Fitting a small helical binder to a ketosteroid isomerase-like protein

A surface that mixes charged and oily side chains poses an awkward chemical problem. Burying the oily parts pays, but stripping water from a charge is costly unless a partner replaces it. The site on this ketosteroid isomerase-like protein from Cytophagales was such a mixture, with arginines and a lysine lying among aromatic and aliphatic residues. The binder was a 74-residue minibinder with three helices. Nothing here was measured: every structure and every effect on binding is a computed prediction.

Target sequence: MKQNLLLSFSVLLICFSSALAQKKTTAQQEVEKMVVLFFDALTEADMPKLRQTCTDDFLLLEDGEVWNLDTLQAKLAGGRPADFKRVNSFDFFRTDVRGDVAWLAYENTAVITRGQRERTIRWLESAVLEKTKRGWRLRVLHSTVIRDKP

Starting binder: DDEDEDDDLLYEKVLMGINYLEHLLEEVDEGTPEGRRRARRYRRVLRRFRRYRDDPDGAVAEARDALREYRRLD

Computed backbone of the complex, before any changes:
């Protein structure tokens, strides 16, 4: 009677398949979540929340400019218009973690709405994170817009 | 050519520029001639950005030019 062997083999296949389906480690998931949280805070113009996603010496490299957190705070100080909505989605091409340093490369897509107008913006971005005593934090973010040529 | 902004990015950059210019105006020392000159430049760019914010379809070219001026304020 081979039914017990087939059941045991099926359980092993299910466990193996579950392990293959979870390719990302906990650390990889945490660093990707920190990127998502950064852009959530940016959308909300919530500077305390945004600072919590970053190291104190964080730099954003954007469109030939370099912004620290104080510059970002000044740029977000008026908040967002009442009819402003922004939804970001991410395609993480690479999430590498080694010790207390992580580096990511991804496409970031924003759908931005102002009243009846909707626009889509896409960037290629890279990020460096450090594991601090308080967990993973963004230290550098570099963003390059993807320009769709009409 | 490479200084022109995509229409999709222009709106967000103008909104952040307005906030930053308002911040710079709060910090500038208008008690000095140099501070007054800087403040006049800030107010000019701020007025141009606000026109675009209030009429994004009608003021695109002015906003692009104002963004080029904004980048030179330092």
């Amino acid at each position: 009677m081979k039914q017990n062997l087939l059941l045991s083999f099926s359980v092993l296949l299910i466990c193996f398949s579950s392990a293959l389906a979870q390719k990302k480690t906990t650390a990889q998931q945490e660093v990707e979540k920190m990127v998502v949280l950064f852009f959530d805070a940016l959308t909300e113009a919530d500077m305390p929340k945004l600072r919590q996603t970053c190291t104190d010496d964080f730099l954003l490299l954007e469109d030939g400019e370099v912004w620290n957190l104080d510059t970002l705070q000044a740029k977000l100080a008026g908040g967002r218009p009442a009819d402003f909505k922004r939804v970001n989605s991410f395609d993480f091409f690479r999430t590498d973690v080694r010790g207390d340093v992580a580096w990511l490369a991804y496409e970031n897509t924003a759908v931005i709405t102002r009243g009846q107008r909707e626009r889509t913006i896409r960037w290629l971005e890279s990020a460096v994170l450090e594991k601090t005593k308080r967990g993973w934090r963004l230290r550098v973010l570099h963003s390059t817009v993807i320009r769709d040529k009409p | 050519d490479d200084e022109d902004e995509d229409d999709d990015l222009l709106y967000e950059k103008v909104l952040m520029g307005i906030n930053y210019l308002e911040h710079l105006l709060e910090e500038v020392d208008e008690g000095t001639p140099e501070g007054r000159r800087r403040a006049r430049r800030y107010r000019r760019v701020l007025r141009r950005f606000r026109r675009y914010r209030d009429d994004p379809d009608g003021a695109v070219a002015e906003a692009r030019d104002a963004l080029r001026e904004y980048r030179r304020l330092d």

The binder's first helix made most of the starting contacts. Its D8, L9 and Y11 lay against the target's strands, while M16, N19, Y20 and H23 met the target helix around K75. Binder residues E12 and D57 formed salt bridges with target R86 and R117, and binder K13 and R71 paired with target D63. A script chose the mutations, all in the binder, and each candidate was compared with its parent, the best design up to that point.

The first candidate carried K13→L, N19→M, Y20→L and D57→S, and predicted binding deteriorated sharply. No reliable pose emerged. The mutations removed the charges that paired with target D63 and R117, the amide that hydrogen-bonded to the backbone of K75, and a ring that rested on A74 and K75. Any of these losses could have mattered.

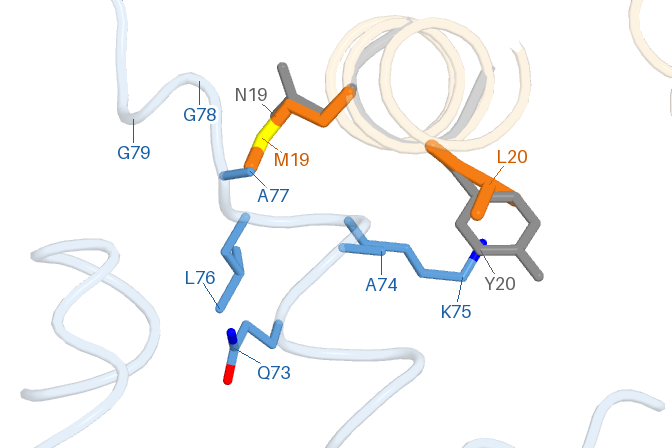
N19→M and Y20→L, laid onto the parent's pose near target A74, K75 and G78, with old side chains gray, new ones orange and target residues blue. The close-ups each come from a single predicted structure, whose polar contacts are dashed; the discussion ignores those that don't recur across predictions.

E12→Q with D57→Q greatly weakened modelled binding and left the binder's placement uncertain. Glutamine resembles these acids in shape but has no charge, so the likely cost was losing the salt bridges to target R86 and R117.

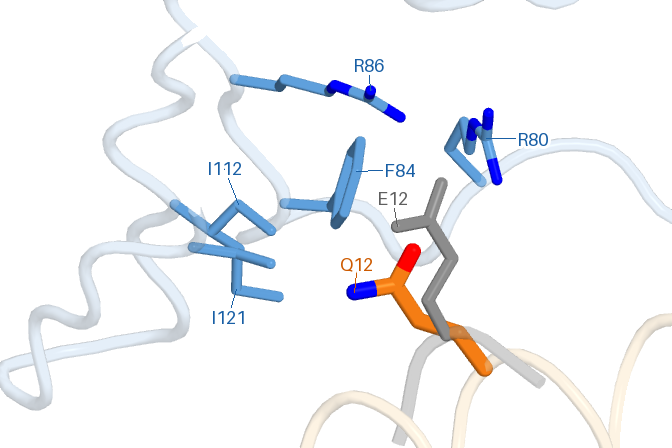
E12→Q near target R80, F84 and R86.

The binder with E12→Q and M16→W was predicted to underperform the parent. Again the charge facing target R86 was gone, and a bulky indole replaced the methionine that lay against W67 and K75. Without a trustworthy pose, their effects could not be separated.

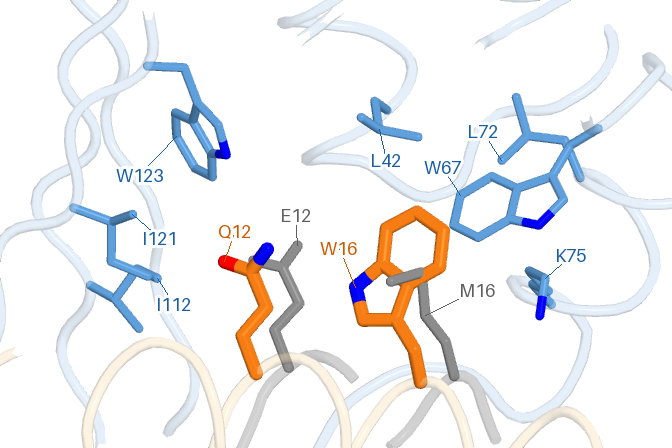
M16→W and E12→Q amid target L42, W67, K75 and I121.

The Y11→Q, E12→Y and N19→T variant was a much weaker binder in the prediction, with no settled position on the target. It gave up the ring against target R114 and R119, the acid facing R86 and the amide that reached the K75 backbone.

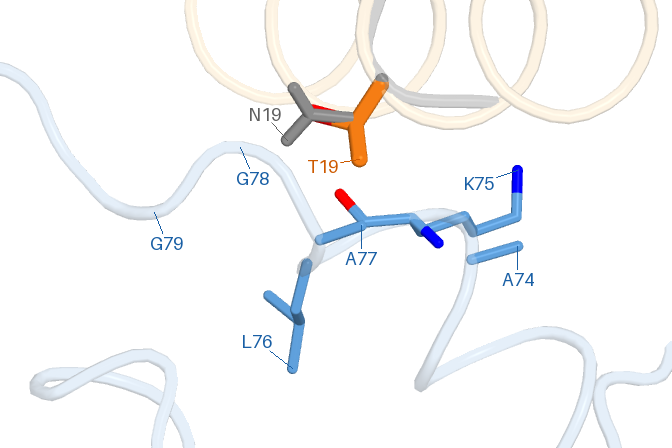
N19→T, laid onto the parent's pose beside target A74, K75 and G78.

With D7→N, E12→D and N19→Q, computed binding fell steeply and no dependable complex formed. Binder D7 had only grazed target R119. The other mutations kept their chemistry but changed its reach, which may have been enough to spoil the bonds to R86 and the K75 backbone.

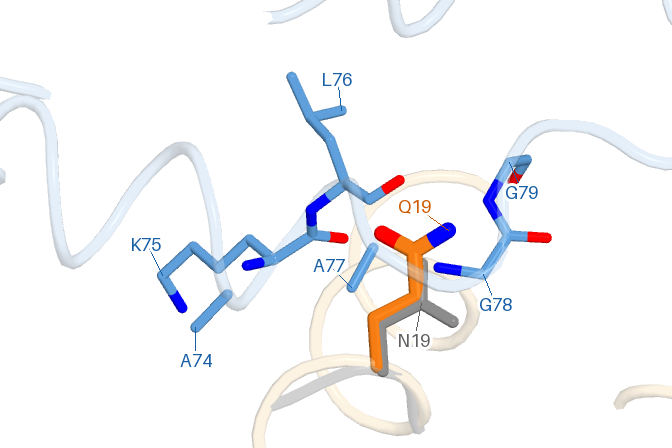
N19→Q, superimposed on the parent's pose by target K75, G78 and G79.

N19→G with E22→M strengthened predicted binding. Glycine gave up the hydrogen bond to target K75 and only brushed A74, K75 and G78, while position 22 had no lasting contact before or after. The contacts do not explain the gain, though removing a side chain may have let the two helices sit more comfortably together. This candidate became the parent, carrying both mutations forward.

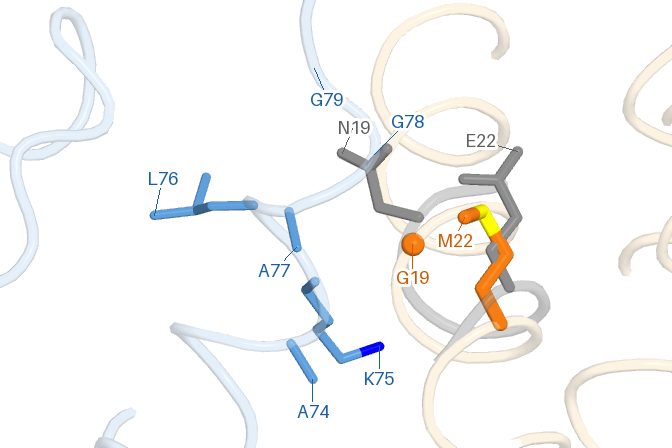
N19→G and E22→M by the target stretch from A74 to G79.

The binder with Y11→K and D57→S was expected to fall far short of this parent, and its pose was unresolved. Y11 had been lying against target P81 and R114. Lysine would put a positive charge beside that arginine, while serine removed the acid paired with R117, both plausibly unwelcome on such a basic patch.

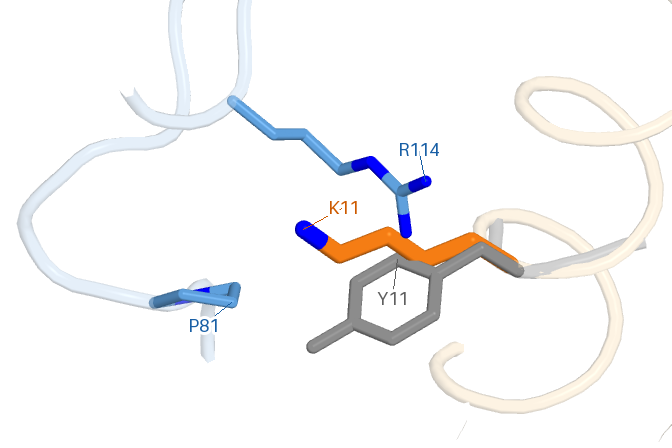
Y11→K, laid onto the parent's pose next to target P81 and R114.

The Y11→F, G19→N and H23→N variant was modelled as a far weaker binder, without a credible pose. It removed a hydroxyl near target P81 and R114, restored the original asparagine, and replaced the histidine resting on A74. Reversing G19 may have contributed, but the old contacts hardly account for so large a drop.

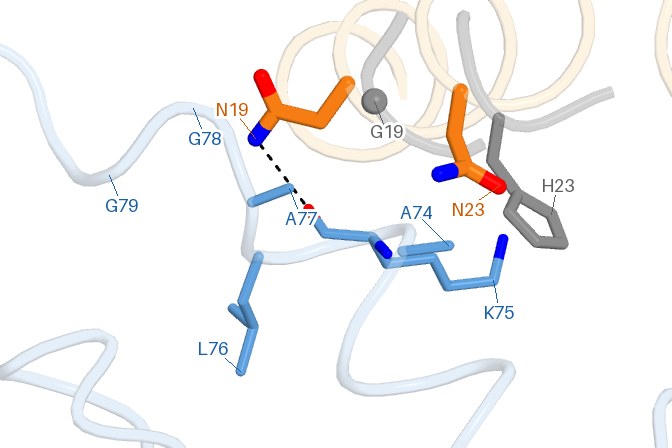
G19→N and H23→N opposite target A74, K75 and G78.

With D7→E, M16→W and G58→Y, predicted binding held about steady. The longer acid kept the salt bridge that D7 made with target R117 in this parent, and position 58 stayed out of steady contact. Tryptophan retained W67 and K75 and also reached L42 and L72. There was evidently room for a large ring, but this combination brought no net gain, and the parent stayed.

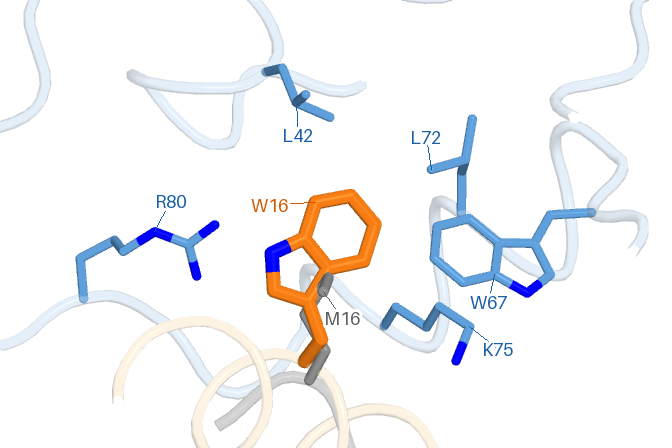
M16→W among target L42, W67, L72 and K75.

Y11→Q, L15→Q, M16→E and G19→A severely weakened computed binding, leaving no convincing arrangement of the pair. Side chains that had covered target P81, R114, W67 and K75 became polar or charged, probably making them costlier to bury. Alanine also added a methyl group close to the target helix.

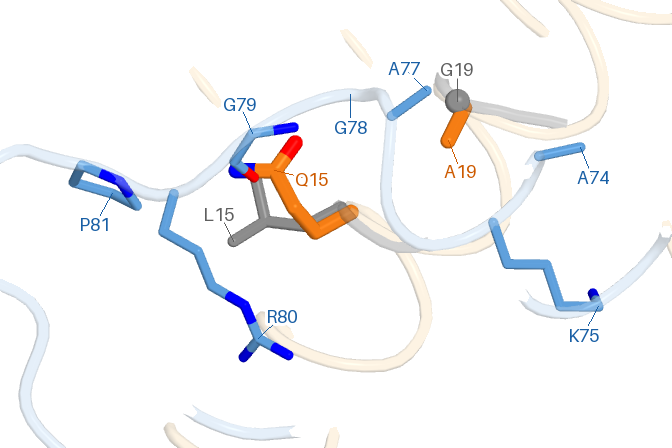
G19→A and L15→Q, placed on the parent's pose near target K75, G78 and P81.

The binder with D7→K, L9→Q, Y11→W and Y70→F was predicted to do much worse than the parent and could not be placed reliably. The charge facing target R117 was reversed, and the leucine on I121 and V145 became polar. The ring by P81 and R114 grew, and the hydroxyl bonded to K75 disappeared. No single cause stood out.

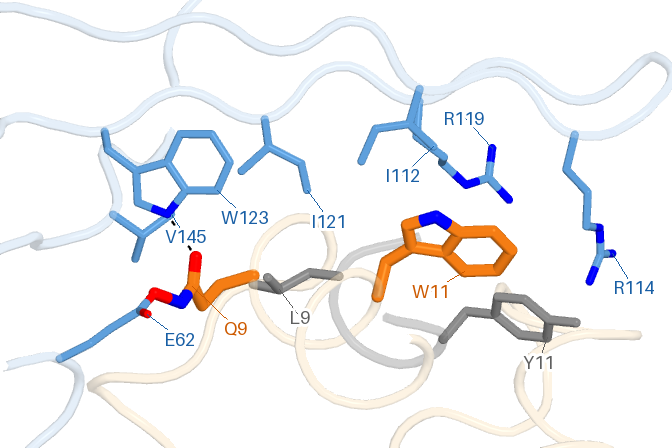
Y11→W and L9→Q near target R114, I121 and V145.

The D8→N, L9→R, L15→F and R71→N variant was also a far weaker binder in the model, with an uncertain pose. It removed the charges through which binder D8 paired with target R114 and R119, and binder R71 with D63. It also enlarged the side chain on P81 and put arginine against the oily I121 and V145, probably a poor home for a charge.

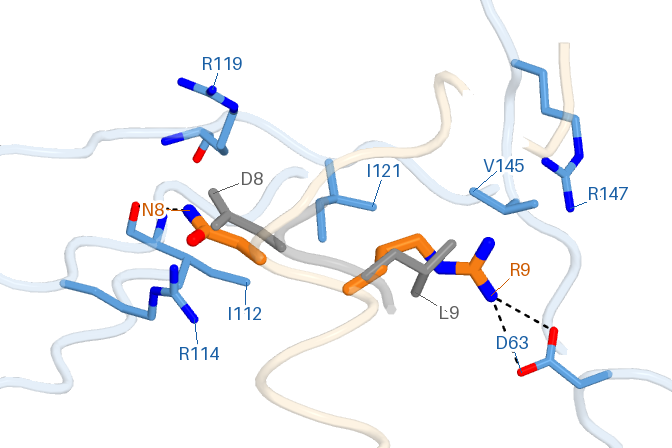
D8→N and L9→R near target R114, R119, I121 and V145.

For M16→E with G19→F, predicted binding deteriorated badly and no firm pose remained. Glutamate might in principle pair with target K75, but it would also have to sit against the W67 ring. Phenylalanine demanded space where glycine already brushed the target helix. Either buried charge or crowding could explain the result.

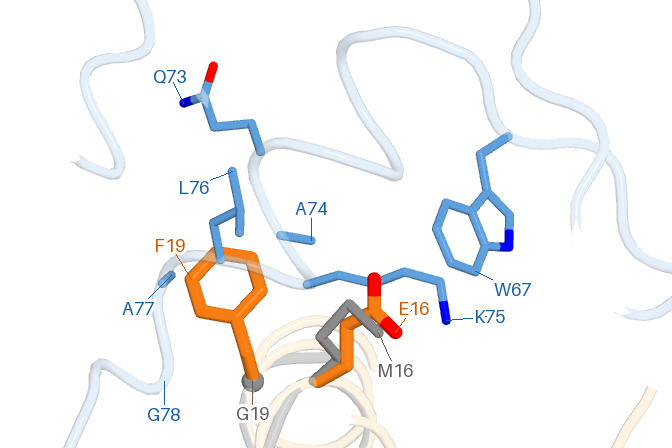
G19→F and M16→E, laid onto the parent's pose by target W67, A74 and K75.

D7→E, Y11→L, M16→F and G19→Q markedly weakened modelled binding, and the complex was poorly defined. E7 had been tolerated before, and the side chains facing target P81 and W67 were still hydrophobic. That cast some suspicion on glutamine in the close approach to A74, K75 and G78, without establishing it as the cause.

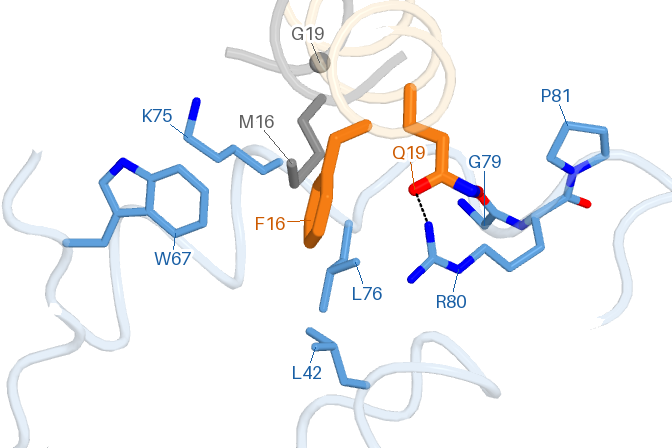
M16→F and G19→Q near target W67, K75 and G79.

The binder with K13→S and M16→L roughly matched the parent in predicted binding and was not kept. Serine lost the salt bridge to target D63, while leucine preserved the contacts with W67 and K75. Elsewhere, binder R53 gained a backbone hydrogen bond with R114. The K13 bridge therefore seemed dispensable, or at least easy to compensate for.

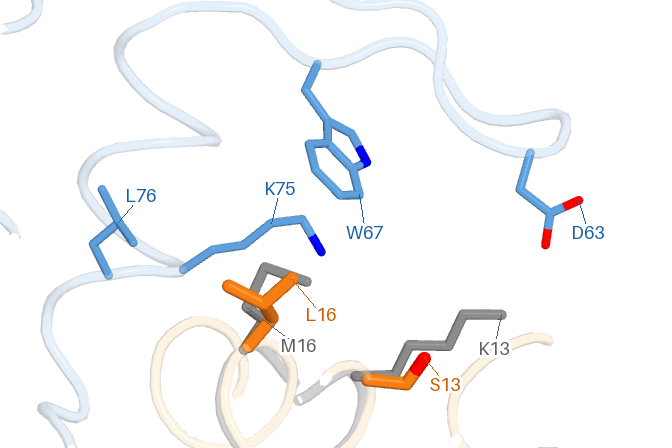
M16→L and K13→S facing target D63, W67 and K75.

The L9→F and Y20→N variant was computed to be a much weaker binder, with no clear docking position. A rigid ring replaced the leucine on target I121 and V145, and a small amide replaced the tyrosine covering T71, A74 and K75. Crowding at the first spot or lost coverage at the second could have been responsible.

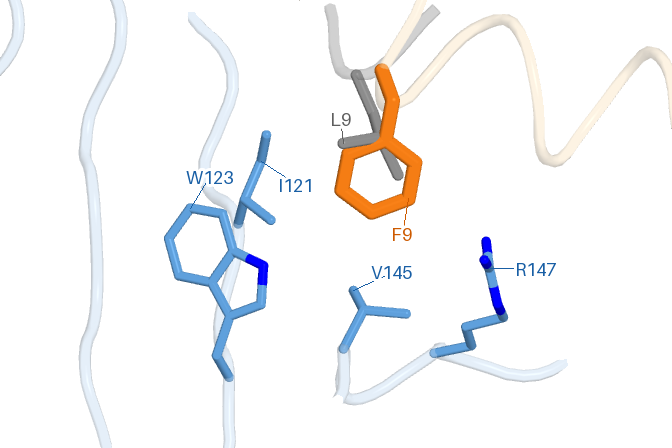
L9→F beside target I121, W123 and V145.

With D8→L, M16→W and E30→R, predicted binding improved greatly. Leucine surrendered the salt bridges to target R114 and R119 but settled against I112, T113, R114, R117, E118 and R119. Charged side chains have hydrocarbon stems, and these, with the neighbouring backbone, can cradle a nonpolar group. Binder D7 picked up the bridge to R119, and D6 came to rest on R119 and I121.

W16 spread across target L42, W67, L72, K75 and L76, binder Y20 lost its contact with K75, and position 30 remained without a steady partner. Since W16 had earlier been part of a tie with this same parent, L8 was a plausible source of the gain, though it was never tested alone. All three mutations passed into the new parent.

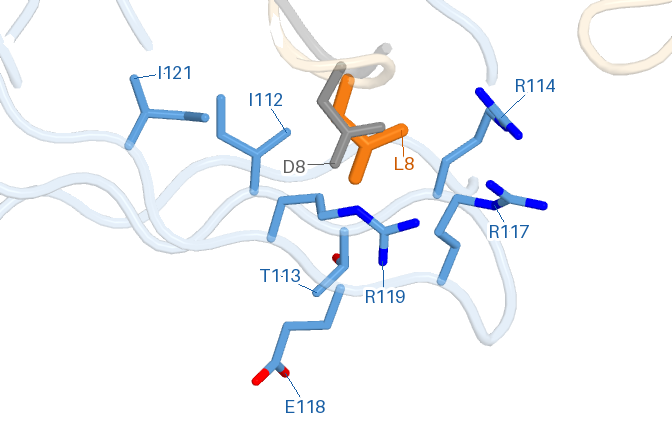
D8→L beside target I112, R114, R117 and R119.

Y11→L, M22→E, Y52→I and G58→Y strengthened binding in the prediction. L11 kept the tyrosine's contacts with target F84 and R114 but let go of P81. The restored E22 grazed G78, Y58 grazed R117, and position 52 had no lasting target contact either way. Binder R53 gained a backbone hydrogen bond with R114, while D6 and P56 lost their packing contacts. These small rearrangements offered no clear explanation. All four mutations were carried forward, and the return of E22 suggested that M22 had not been essential.

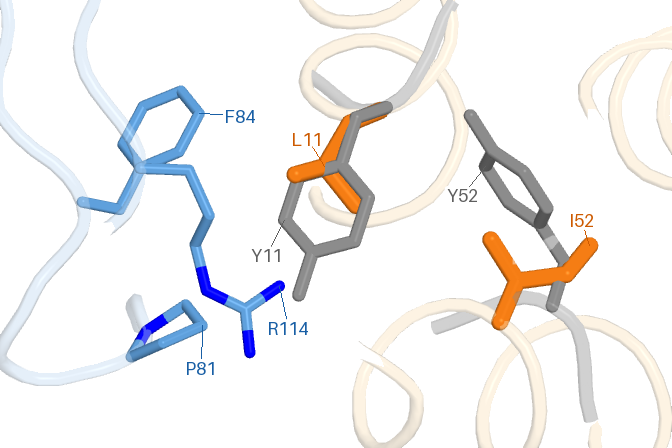
Y11→L and Y52→I near target P81, F84 and R114.

The binder with D4→E, L8→A, E12→I and L15→V was predicted to underperform its parent by a wide margin. E4 found a salt bridge with target K149, but the core of the interface thinned. A8 touched I112, R119 and I121, losing leucine's hold on T113, R114, R117 and E118. I12 traded F84 and the R86 salt bridge for contact with I112, and V15 kept R80 but lost P81 and F84. A new bridge at the edge apparently could not repay those losses.

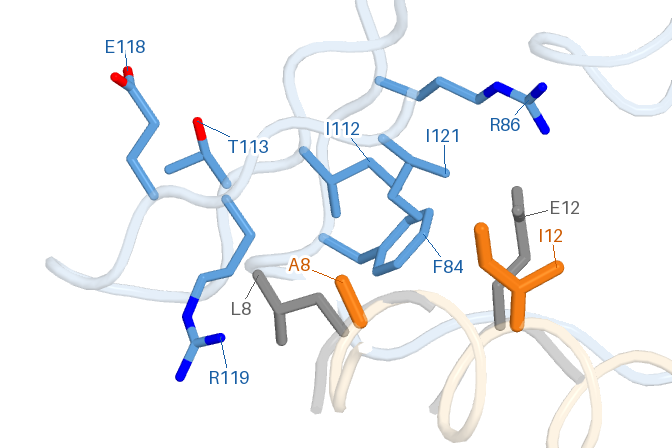
L8→A and E12→I near target F84, R86, I112 and R119.

That parent remained the best design overall, with a confidently modelled interface and far better predicted binding than the start. It carried D8→L, Y11→L, M16→W, N19→G, E30→R, Y52→I and G58→Y.

Final binder: DDEDEDDLLLLEKVLWGIGYLEHLLEEVDRGTPEGRRRARRYRRVLRRFRRIRDDPDYAVAEARDALREYRRLD

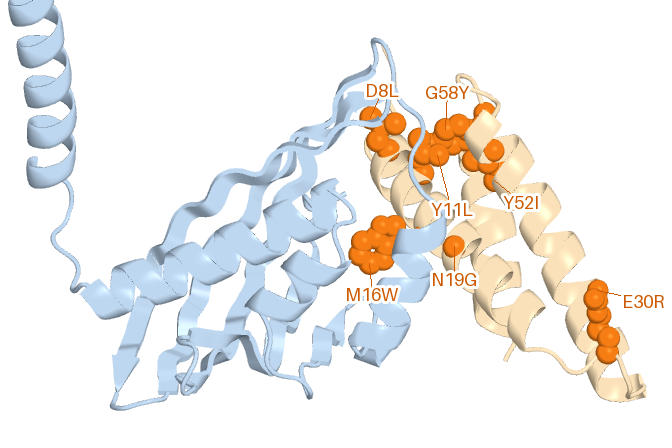
The final complex, with the target pale blue, the binder pale orange and the side chains that differ from the start as orange spheres.

Because mutations always came in groups, the lessons are patterns and not isolated effects. The predictions favored a hydrophobic face on the binder's first helix: leucine at 8 against the target's I112 to R119 stretch, at 9 on I121, at 11 on F84 and R114, and at 15 on R80, P81 and F84. Position 16 suited a nonpolar side chain by target W67 and K75, with tryptophan reaching furthest, although methionine and leucine were also accommodated. Glycine was favored at 19, where the helices approached closely, with the rings of Y20 and H23 resting on the target helix nearby.

Around that face, the predictions favored acids for the target's arginines: binder E12 for R86, D57 for R117, and an acid at 7 for R117 and R119. Every candidate that altered E12 or D57 fared worse, whereas the bridge from binder K13 to target D63 appeared negotiable. The changes to avoid, on this computed evidence, were removing those acids, adding positive charge at 7, 9 or 11, putting polar groups at 9, 11, 15 or 16, shrinking L8 or L15, and filling the space left by G19.